# Editing a nanobody against the phage protein XkdF

The target was the phage-like element PBSX protein XkdF, or possibly one domain of it, from an uncultured Caudovirales phage.

Target sequence: MATRSRIGVELEGGKVISVYCHHDGYISGVGTDLMEKFPNGTDSSEVEEYIKEGDRSSVDLSYKEWRDERCPPKRRETVSLFFDGDIEEYGYLYTAEGEWLVKKSGSQVERDPVPLAYVLSGTVNI

Starting nanobody, numbered sequentially along the chain: DVQLVESGGGLVQPGGSLRLSCAASESIADILLLAWYRQGPGEQRELVAVIFDSGLSYYADSVKGRFTISRDNAKNMVYLLMSNLRPEDTAVYYCNRIVHRPWGQGTQVTVSS

Folding the sequences together gives this model.
Amino acid sequence: MATRSRIGVELEGGKVISVYCHHDGYISGVGTDLMEKFPNGTDSSEVEEYIKEGDRSSVDLSYKEWRDERCPPKRRETVSLFFDGDIEEYGYLYTAEGEWLVKKSGSQVERDPVPLAYVLSGTVNI
Amino acid sequence: DVQLVESGGGLVQPGGSLRLSCAASESIADILLLAWYRQGPGEQRELVAVIFDSGLSYYADSVKGRFTISRDNAKNMVYLLMSNLRPEDTAVYYCNRIVHRPWGQGTQVTVSS
């Protein structure tokens, strides 16, 4: 069963670029993999270059590698708009402050995203 | 739109204490998560402390055991009690909700002998 996600990075000026990730979007999948690949404090330019590779099958497998296909990133005007969406189950955003945020969608009530580190530690459930 | 205004900063000696305040322009009762961030000279802004609407709180490792975040929903206030301050705590401190932009002006804390 594919759990879909959206992975983005906040750019200077508060805009976001993001890609779709088709598999393993849950916390112990994409969440764990993103924190291992790009720990909090990572230079956001590294995450930006990763996002520029386009849509992904998983954190370590691009669409290019999976299907010989590249779907370029989407631009969002704000962090709030990045998290606003009803087609992916999880959103992961690397902020300009050098930390990952996560939000699980699927509710009619808007909830704020939370620091991924707290969710991974098991001290906060979403 | 909720506006958050920081105050209470100042000059303090190492080992000292300060309490920062964050006044909200309207009710914070329905805001899930409020946070304090800080930005030192030439550094990126970093998360310091988080408080959920339930009262659960979490801290950066660098301040754990020394700082306490609290919220008073009746007064629409968020606080950061800073104890045993160190020179590396010198920064502009910002109160915000996670997705809120732009940032406020912040409040300067300077820890120096």
């Amino acid at each position: 069963m594919a759990t879909r996600s959206r992975i983005g990075v906040e750019l200077e000026g508060g805009k976001v670029i993001s890609v779709y990730c088709h598999h393993d979007g849950y916390i112990s999948g994409v969440g764990t993999d993103l924190m291992e690949k790009f720990p909090n404090g990572t230079d956001s330019s590294e995450v930006e270059e990763y996002i520029k590779e386009g849509d992904r099958s998983s954190v370590d497998l691009s669409y290019k590698e999976w299907r010989d296909e590249r779907c370029p990133p989407k631009r969002r005007e704000t962090v709030s708009l990045f998290f606003d969406g009803d087609i992916e189950e999880y959103g992961y955003l690397y902020t300009a402050e050098g930390e990952w945020l996560v939000k699980k969608s699927g509710s009619q009530v808007e909830r704020d995203p939370v620091p991924l580190a707290y969710v991974l530690s098991g001290t906060v459930n979403i | 739109d909720v506006q958050l205004v920081e105050s209470g900063g100042g000059l303090v000696q190492p080992g000292g204490s300060l309490r920062l305040s964050c006044a909200a322009s309207e009710s914070i009762a329905d805001i899930l998560l409020l946070a304090w961030y800080r930005q030192g000279p030439g550094e990126q802004r970093e998360l310091v402390a988080v408080i959920f609407d339930s009262g659960l709180s979490y801290y950066a490792d660098s301040v754990k055991g020394r700082f306490t975040i609290s919220r008073d929903n009746a007064k629409n206030m968020v606080y950061l009690l800073m104890s045993n301050l160190r020179p590396e705590d010198t920064a502009v401190y910002y109160c915000n909700r996670i997705v809120h932009r732009p940032w406020g002006q912040g409040t300067q804390v300077t820890v120096s002998s």

All structures and binding outcomes described here were computed, not measured.

## Step 1: Arg101 to Tyr

The variant with Arg101 to Tyr, in the nanobody's CDR3 loop, was predicted to bind more weakly than the starting design. The edit replaced a flexible, positively charged side chain with a neutral aromatic one. Neither version could be placed reliably on the target, so there were no contacts to explain the difference. The starting sequence remained the working design.

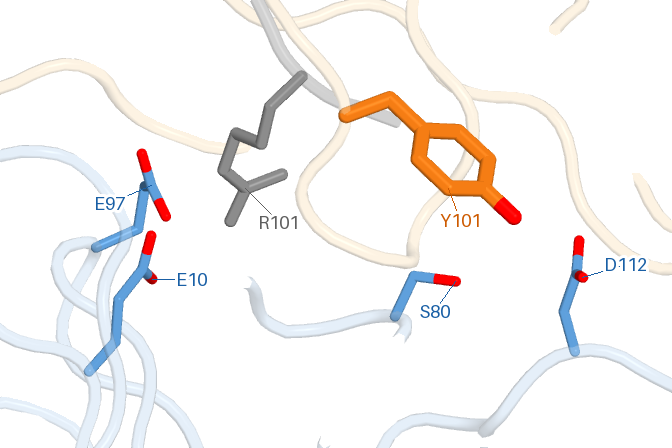
Arg101 to Tyr, with the old side chain in gray, the new one in orange and target residues Glu10, Ser80, Glu97 and Asp112 in blue. In every panel, a dashed line is a polar contact in that particular model; the description keeps to bonds found in a majority of the models.

## Step 2: Val50 to Thr

Val50 to Thr, in CDR2, was expected to improve binding greatly. With valine, the nanobody had no dependable placement on the target. With threonine it had one, in which Thr50 lay against the target's Tyr118 and formed a hydrogen bond to it.

Threonine has nearly the same shape as valine, but carries a hydroxyl in place of one methyl group. It could therefore offer the tyrosine a polar partner without needing more room, which may have helped fix the nanobody in one orientation. Thr50 became part of the working design.

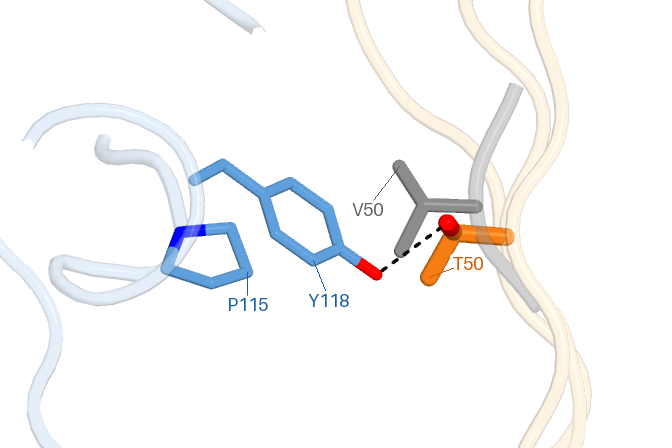
Val50 to Thr, shown with the target's Pro115 and Tyr118.

## Step 3: Phe52 to His

Phe52 to His, also in CDR2, sharply weakened predicted affinity. Phe52 had rested against the target's Tyr118 and Val124, whereas the histidine variant had no well-defined binding mode. Histidine keeps a flat ring, but a smaller and more polar one, which probably suited this hydrophobic patch less well. The working design kept Phe52.

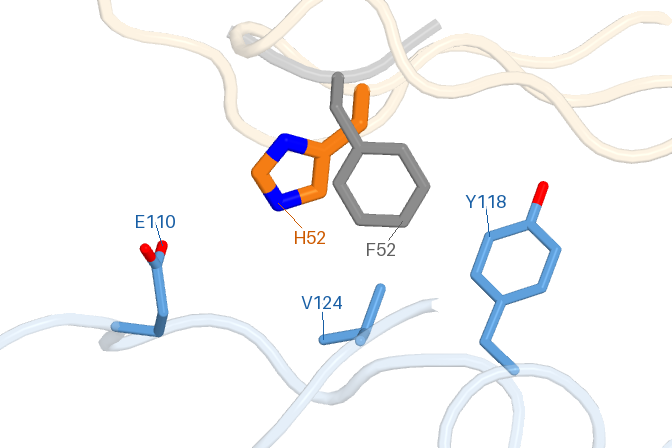
Phe52 to His alongside target residues Glu110, Tyr118 and Val124.

## Step 4: Arg101 to His

With Arg101 to His, modelled binding was far weaker than that of the working design. Since the arrival of Thr50, the role of Arg101 had been visible: it formed salt bridges with the target's Glu10 and Glu97 and leaned on Val79. With histidine, the complex could no longer be modelled with confidence.

Histidine is shorter than arginine and mostly uncharged at neutral pH, so it likely offered neither the reach nor the charge that these glutamates favored. The edit was dropped.

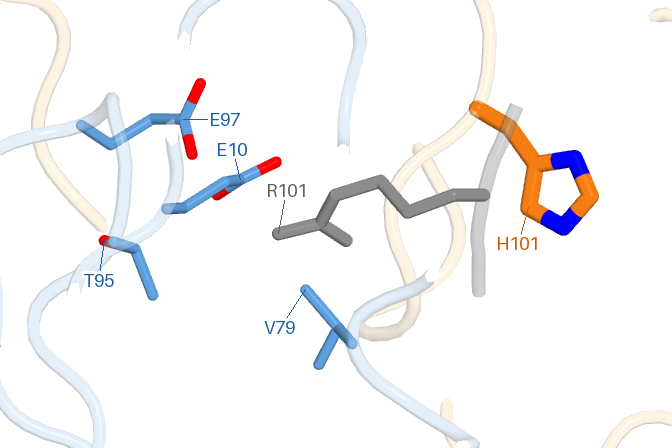
Arg101 to His, with the target's Glu10, Val79, Thr95 and Glu97.

## Step 5: Leu32 to Glu

Leu32 to Glu, in CDR1, was expected to leave binding about as it was. Leu32 had lain against the target's Arg111, and glutamate kept that contact while adding a salt bridge to the same residue. However, the nanobody's Asp53 lost its own salt bridge to Arg111, and its Leu33 lost contact with the target's Pro115.

The new charge pair seems to have replaced an existing one, a reminder to judge an attractive contact together with whatever disappears around it. Leu32 stayed in the working design.

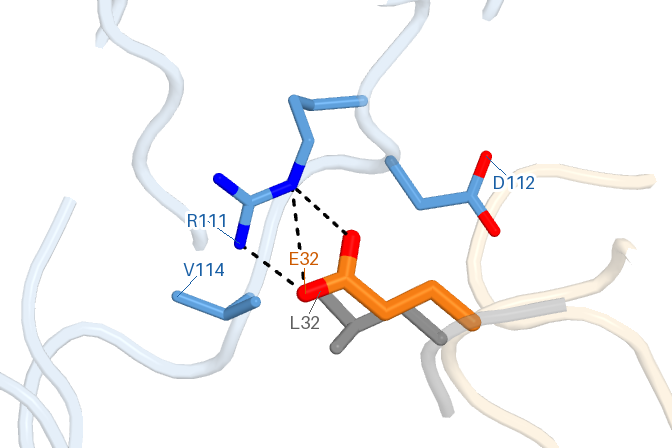
Leu32 to Glu beside Arg111, Asp112 and Val114 of the target.

## Step 6: Phe52 to Asp

For Phe52 to Asp, the prediction was a large loss of affinity. The phenyl ring's contacts with the target's Tyr118 and Val124 gave way to a complex of uncertain arrangement. Aspartate is short and charged, so it would cover little of a nonpolar surface and would be costly to pull out of water. The edit was not carried forward.

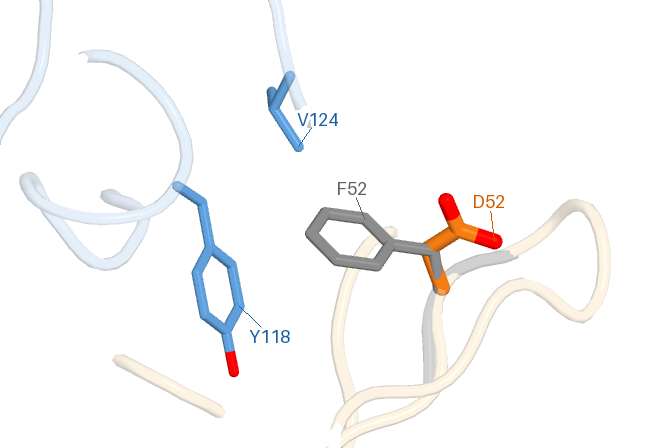
Phe52 to Asp, with the variant laid onto the earlier design's pose near the target's Tyr118 and Val124.

## Step 7: Thr50 to Met

The Thr50 to Met variant was computed to bind much more weakly than the working design. Threonine had both touched the target's Tyr118 and hydrogen-bonded to it, while methionine left the nanobody without a reliable placement.

Methionine is longer and has no hydroxyl. Valine, which matches threonine in size, had also left the placement uncertain, so the missing hydroxyl was the simplest explanation for both results, though methionine's length may have contributed. Thr50 was retained.

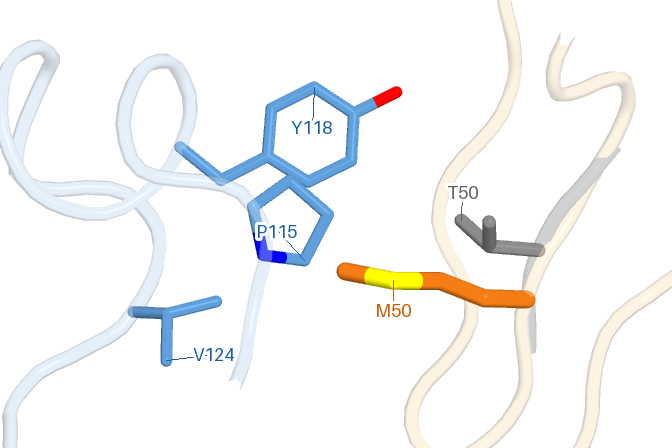
Thr50 to Met, drawn with target residues Pro115, Tyr118 and Val124.

## Step 8: Arg101 to Tyr

Arg101 to Tyr, this time made in the design carrying Thr50, was expected to weaken binding severely. Arginine had paired with the target's Glu10 and Glu97 and contacted Val79, but the tyrosine variant had no clear position on the target.

Tyrosine can donate a hydrogen bond, yet it cannot balance a negative charge. Together with the histidine result, this suggested that a polar ring was a poor substitute for a cation here. Arg101 remained in place.

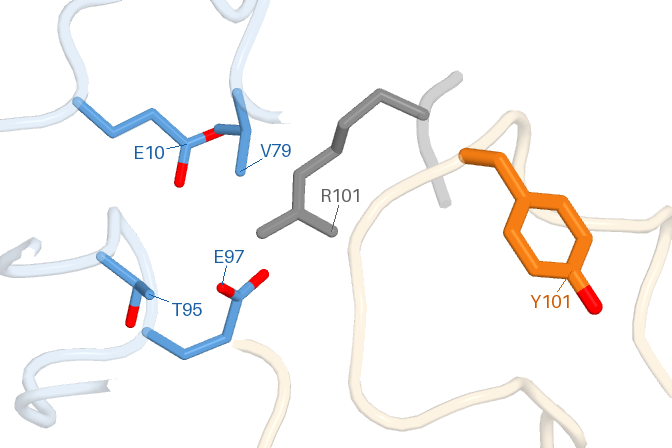
Arg101 to Tyr among the target's Glu10, Val79, Thr95 and Glu97.

## Step 9: Ile98 to Gly

Ile98 to Gly, in CDR3, brought a steep fall in predicted affinity. Ile98 had made a hydrophobic contact with the target's Leu101, and with glycine the binding mode became uncertain.

Glycine removes the side chain entirely and also gives the backbone more freedom. Either the lost contact or a looser CDR3 could have been responsible, and this edit could not separate the two. The working design kept Ile98.

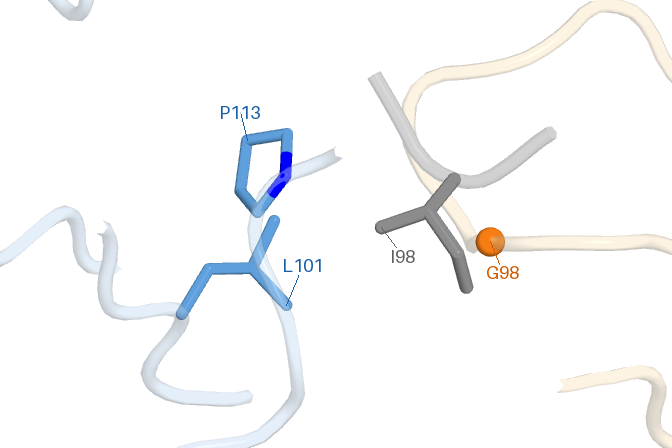
Ile98 to Gly, shown with Leu101 and Pro113 of the target.

## Step 10: Ile31 to Arg

For the CDR1 variant Ile31 to Arg, predicted binding was weaker than that of the working design. Ile31 had only grazed the target's Asp112. An arginine there might in principle have paired with the aspartate, but it made no lasting contact with the target.

A nearby opposite charge was thus no guarantee of a salt bridge. The loss of so light a contact did not fully explain the decline, and the edit was set aside.

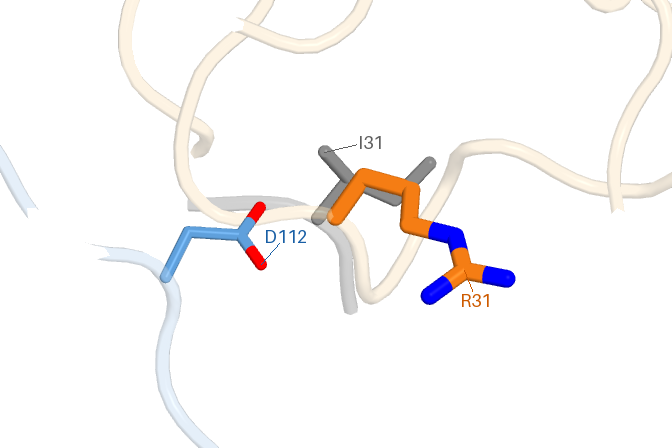
Ile31 to Arg, with the target's Asp112.

## Step 11: Arg101 to Lys

Arg101 to Lys was expected to weaken binding. Lysine preserved the salt bridge to the target's Glu10, but lost the one to Glu97 and the contact with Val79. Elsewhere, the nanobody's Tyr58 gained a hydrogen bond to the target's Thr123, while its Gln44 no longer rested on Glu97 and its Thr50 no longer sat snugly against Tyr118.

The predicted loss was smaller than with histidine or tyrosine in the same design, which fitted a need for positive charge. Arginine's broad guanidinium group probably spanned the glutamates in a way that lysine's compact amino group could not. Arg101 was kept.

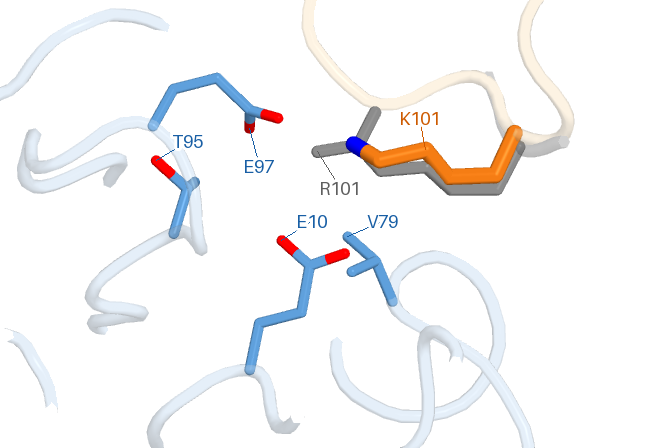
Arg101 to Lys, together with target residues Glu10, Val79, Thr95 and Glu97.

## Step 12: Phe52 to Arg

Phe52 to Arg greatly reduced modelled affinity. Where phenylalanine had covered the target's Tyr118 and Val124, arginine yielded no trustworthy complex. Arginine can stack on aromatic rings, but its charge and flexibility apparently made it a poor match for this patch. Charges of both signs had now fared badly at this position, and Phe52 stayed.

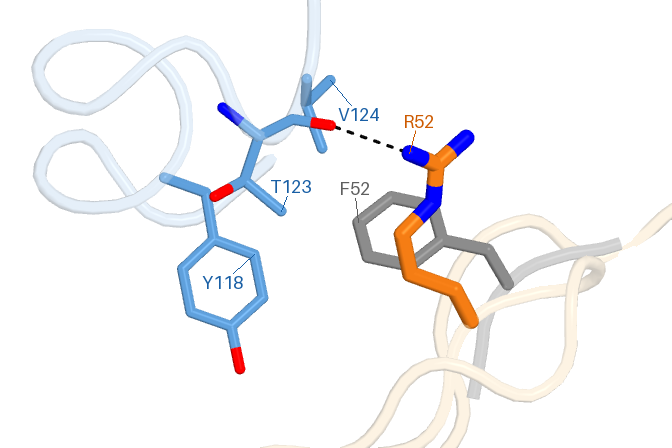
Phe52 to Arg near the target's Tyr118, Thr123 and Val124.

## Step 13: Tyr58 to Ile

The variant with Tyr58 to Ile, in CDR2, was predicted to bind more strongly than the working design. Tyr58 had lain against the target's Tyr118. Isoleucine kept that contact and also nestled against Thr123, although the nanobody's Leu33 lost touch with the target's Pro115.

A compact, branched side chain may have fitted the space by Tyr118 and Thr123 better than a long, flat ring did. Ile58 joined Thr50 in the working design.

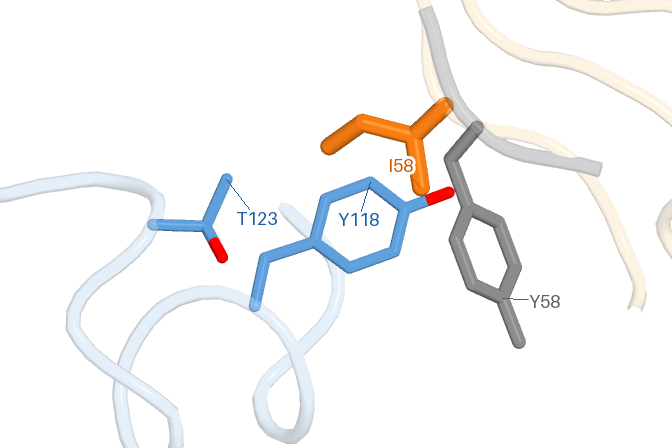
Tyr58 to Ile, with Tyr118 and Thr123 of the target.

## Step 14: Leu56 to Ile

Leu56 to Ile, another CDR2 edit, was expected to weaken binding. Leu56 had brushed the target's Thr123, whereas isoleucine had no consistent contact with the target.

These residues are isomers, but isoleucine branches closer to the backbone, which changes both its reach and the loop shapes it favors. That may have mattered, since the faint lost contact explained little by itself. The working design kept Leu56.

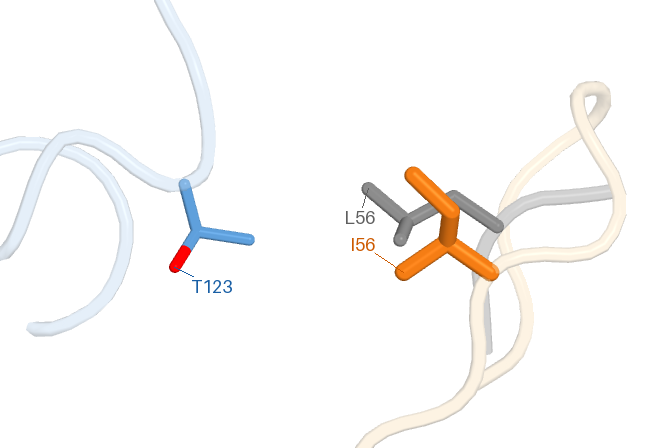
Leu56 to Ile, drawn with the target's Thr123.

## Step 15: Val99 to Ala

Val99 to Ala, in CDR3, improved predicted affinity. Val99 had contacted the target's Val79, Phe83 and Pro113, and alanine retained only the contact with Pro113. Meanwhile the nanobody's Phe52, over in CDR2, gained a contact with the target's Thr123.

The local contacts alone did not explain the improvement. One possibility was that valine had been a little too bulky, and that trimming it let the rest of the nanobody settle more closely. Ala99 was carried into the working design.

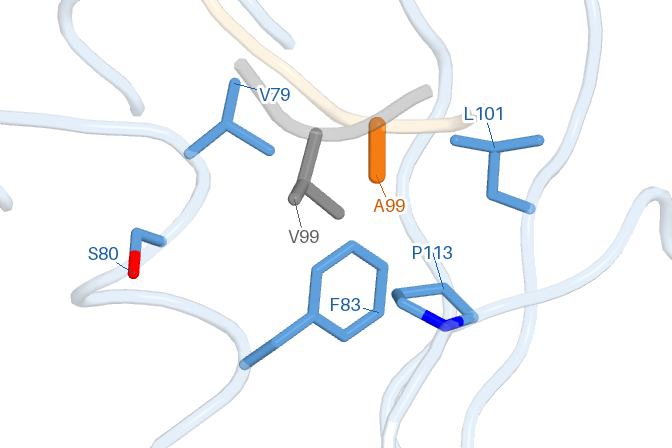
Val99 to Ala among target residues Val79, Ser80, Phe83, Leu101 and Pro113.

## Step 16: Leu32 to Asp

With Leu32 to Asp, computed binding was on par with that of the working design. By this point Leu32 made only glancing contact with the target's Asp112 and Val114. Aspartate pressed against Asp112 and hydrogen-bonded to its backbone, but this also brought like charges close together. In addition, the nanobody's Phe52 lost its contact with the target's Thr123.

The gains and costs appeared to cancel, as they had with glutamate at this position. The edit was not adopted.

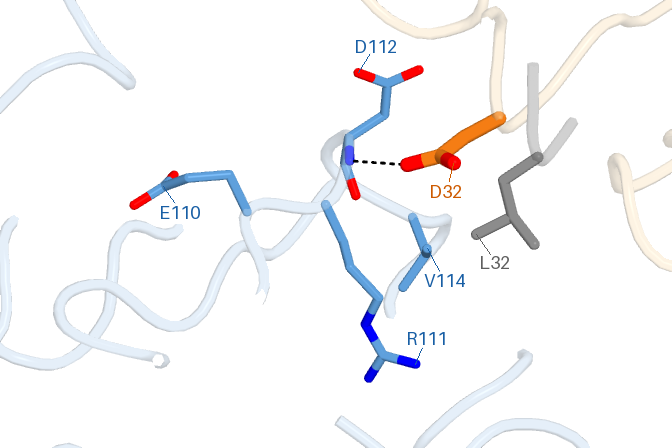
Leu32 to Asp alongside the target's Glu110, Arg111, Asp112 and Val114.

## Step 17: Phe52 to Asn

Phe52 to Asn was expected to weaken binding. Phenylalanine now touched the target's Tyr118, Thr123 and Val124, while asparagine held no stable contact with the target. Asparagine is neutral, so charge alone could not account for the pattern at this position. Its small, polar side chain probably just left the hydrophobic patch uncovered. Phe52 was retained.

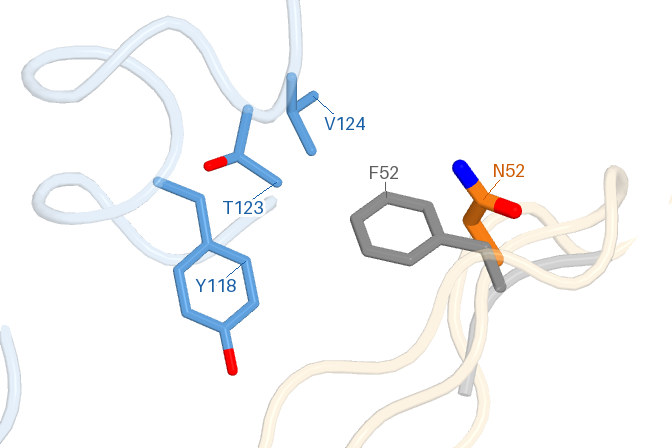
Phe52 to Asn, shown with target residues Tyr118, Thr123 and Val124.

## Step 18: Phe52 to Trp

Phe52 to Trp lowered predicted affinity. Tryptophan kept the contact with the target's Val124 and reached Val114, but gave up phenylalanine's contacts with Tyr118 and Thr123.

The larger ring system apparently had to sit differently, which suggested that shape mattered here as well as hydrophobic character. The working design kept Phe52.

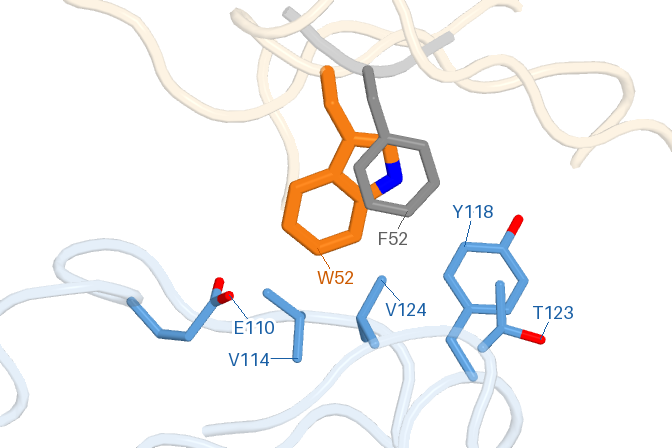
Phe52 to Trp, with the target's Glu110, Val114, Tyr118, Thr123 and Val124.

## The resulting design

The best design combined Val50 to Thr, Tyr58 to Ile and Val99 to Ala. It was predicted to bind far better than the starting nanobody, and its interface was modelled with confidence.

Final sequence: DVQLVESGGGLVQPGGSLRLSCAASESIADILLLAWYRQGPGEQRELVATIFDSGLSIYADSVKGRFTISRDNAKNMVYLLMSNLRPEDTAVYYCNRIAHRPWGQGTQVTVSS

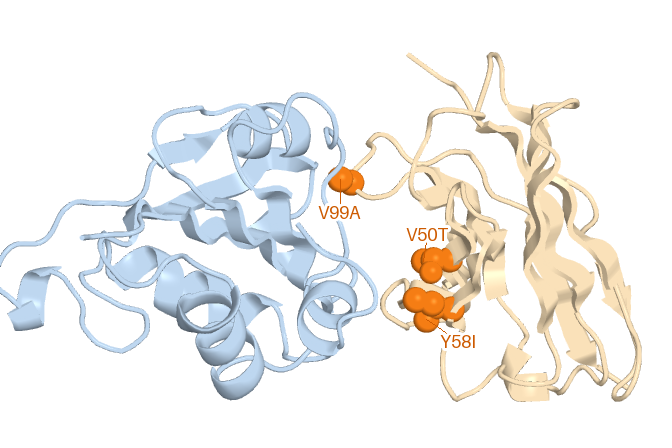
The whole final complex, with the target in pale blue, the nanobody in pale orange and the side chains that differ from the start as orange spheres.

## What this target wants from a binder

The predictions favored a close, mostly hydrophobic fit around the target's helix residue Tyr118 and the loop residues Thr123 and Val124. On the nanobody, that meant a small hydroxyl-bearing threonine at position 50, a phenyl ring at 52 and a branched isoleucine at 58, with Leu33 contacting the target's Val114 and Tyr118.

In CDR3, they favored arginine at 101 to pair with the target's Glu10 and Glu97, isoleucine at 98 against its Leu101, and a small alanine at 99 beside its Pro113. The nanobody's Arg97 also formed a salt bridge with the target's Asp112. Framework residues Tyr37, Gln44, Arg45 and Trp103 gathered around the target's Glu97, with Arg45 forming a salt bridge to it, Tyr37 hydrogen-bonding to the target's Glu99 and Gln44 to the backbone of its Ala96. Arg97, Leu33 and these framework residues were never edited, so their importance was inferred from contacts alone.

On the nanobody, the predictions argued against nonpolar residues at position 50, polar, charged or larger ones at 52, glycine at 98, and giving up arginine at 101, even for lysine. Arginine at 31 and isoleucine at 56 were also disfavored, while acidic side chains at 32 were tolerated but brought no predicted gain.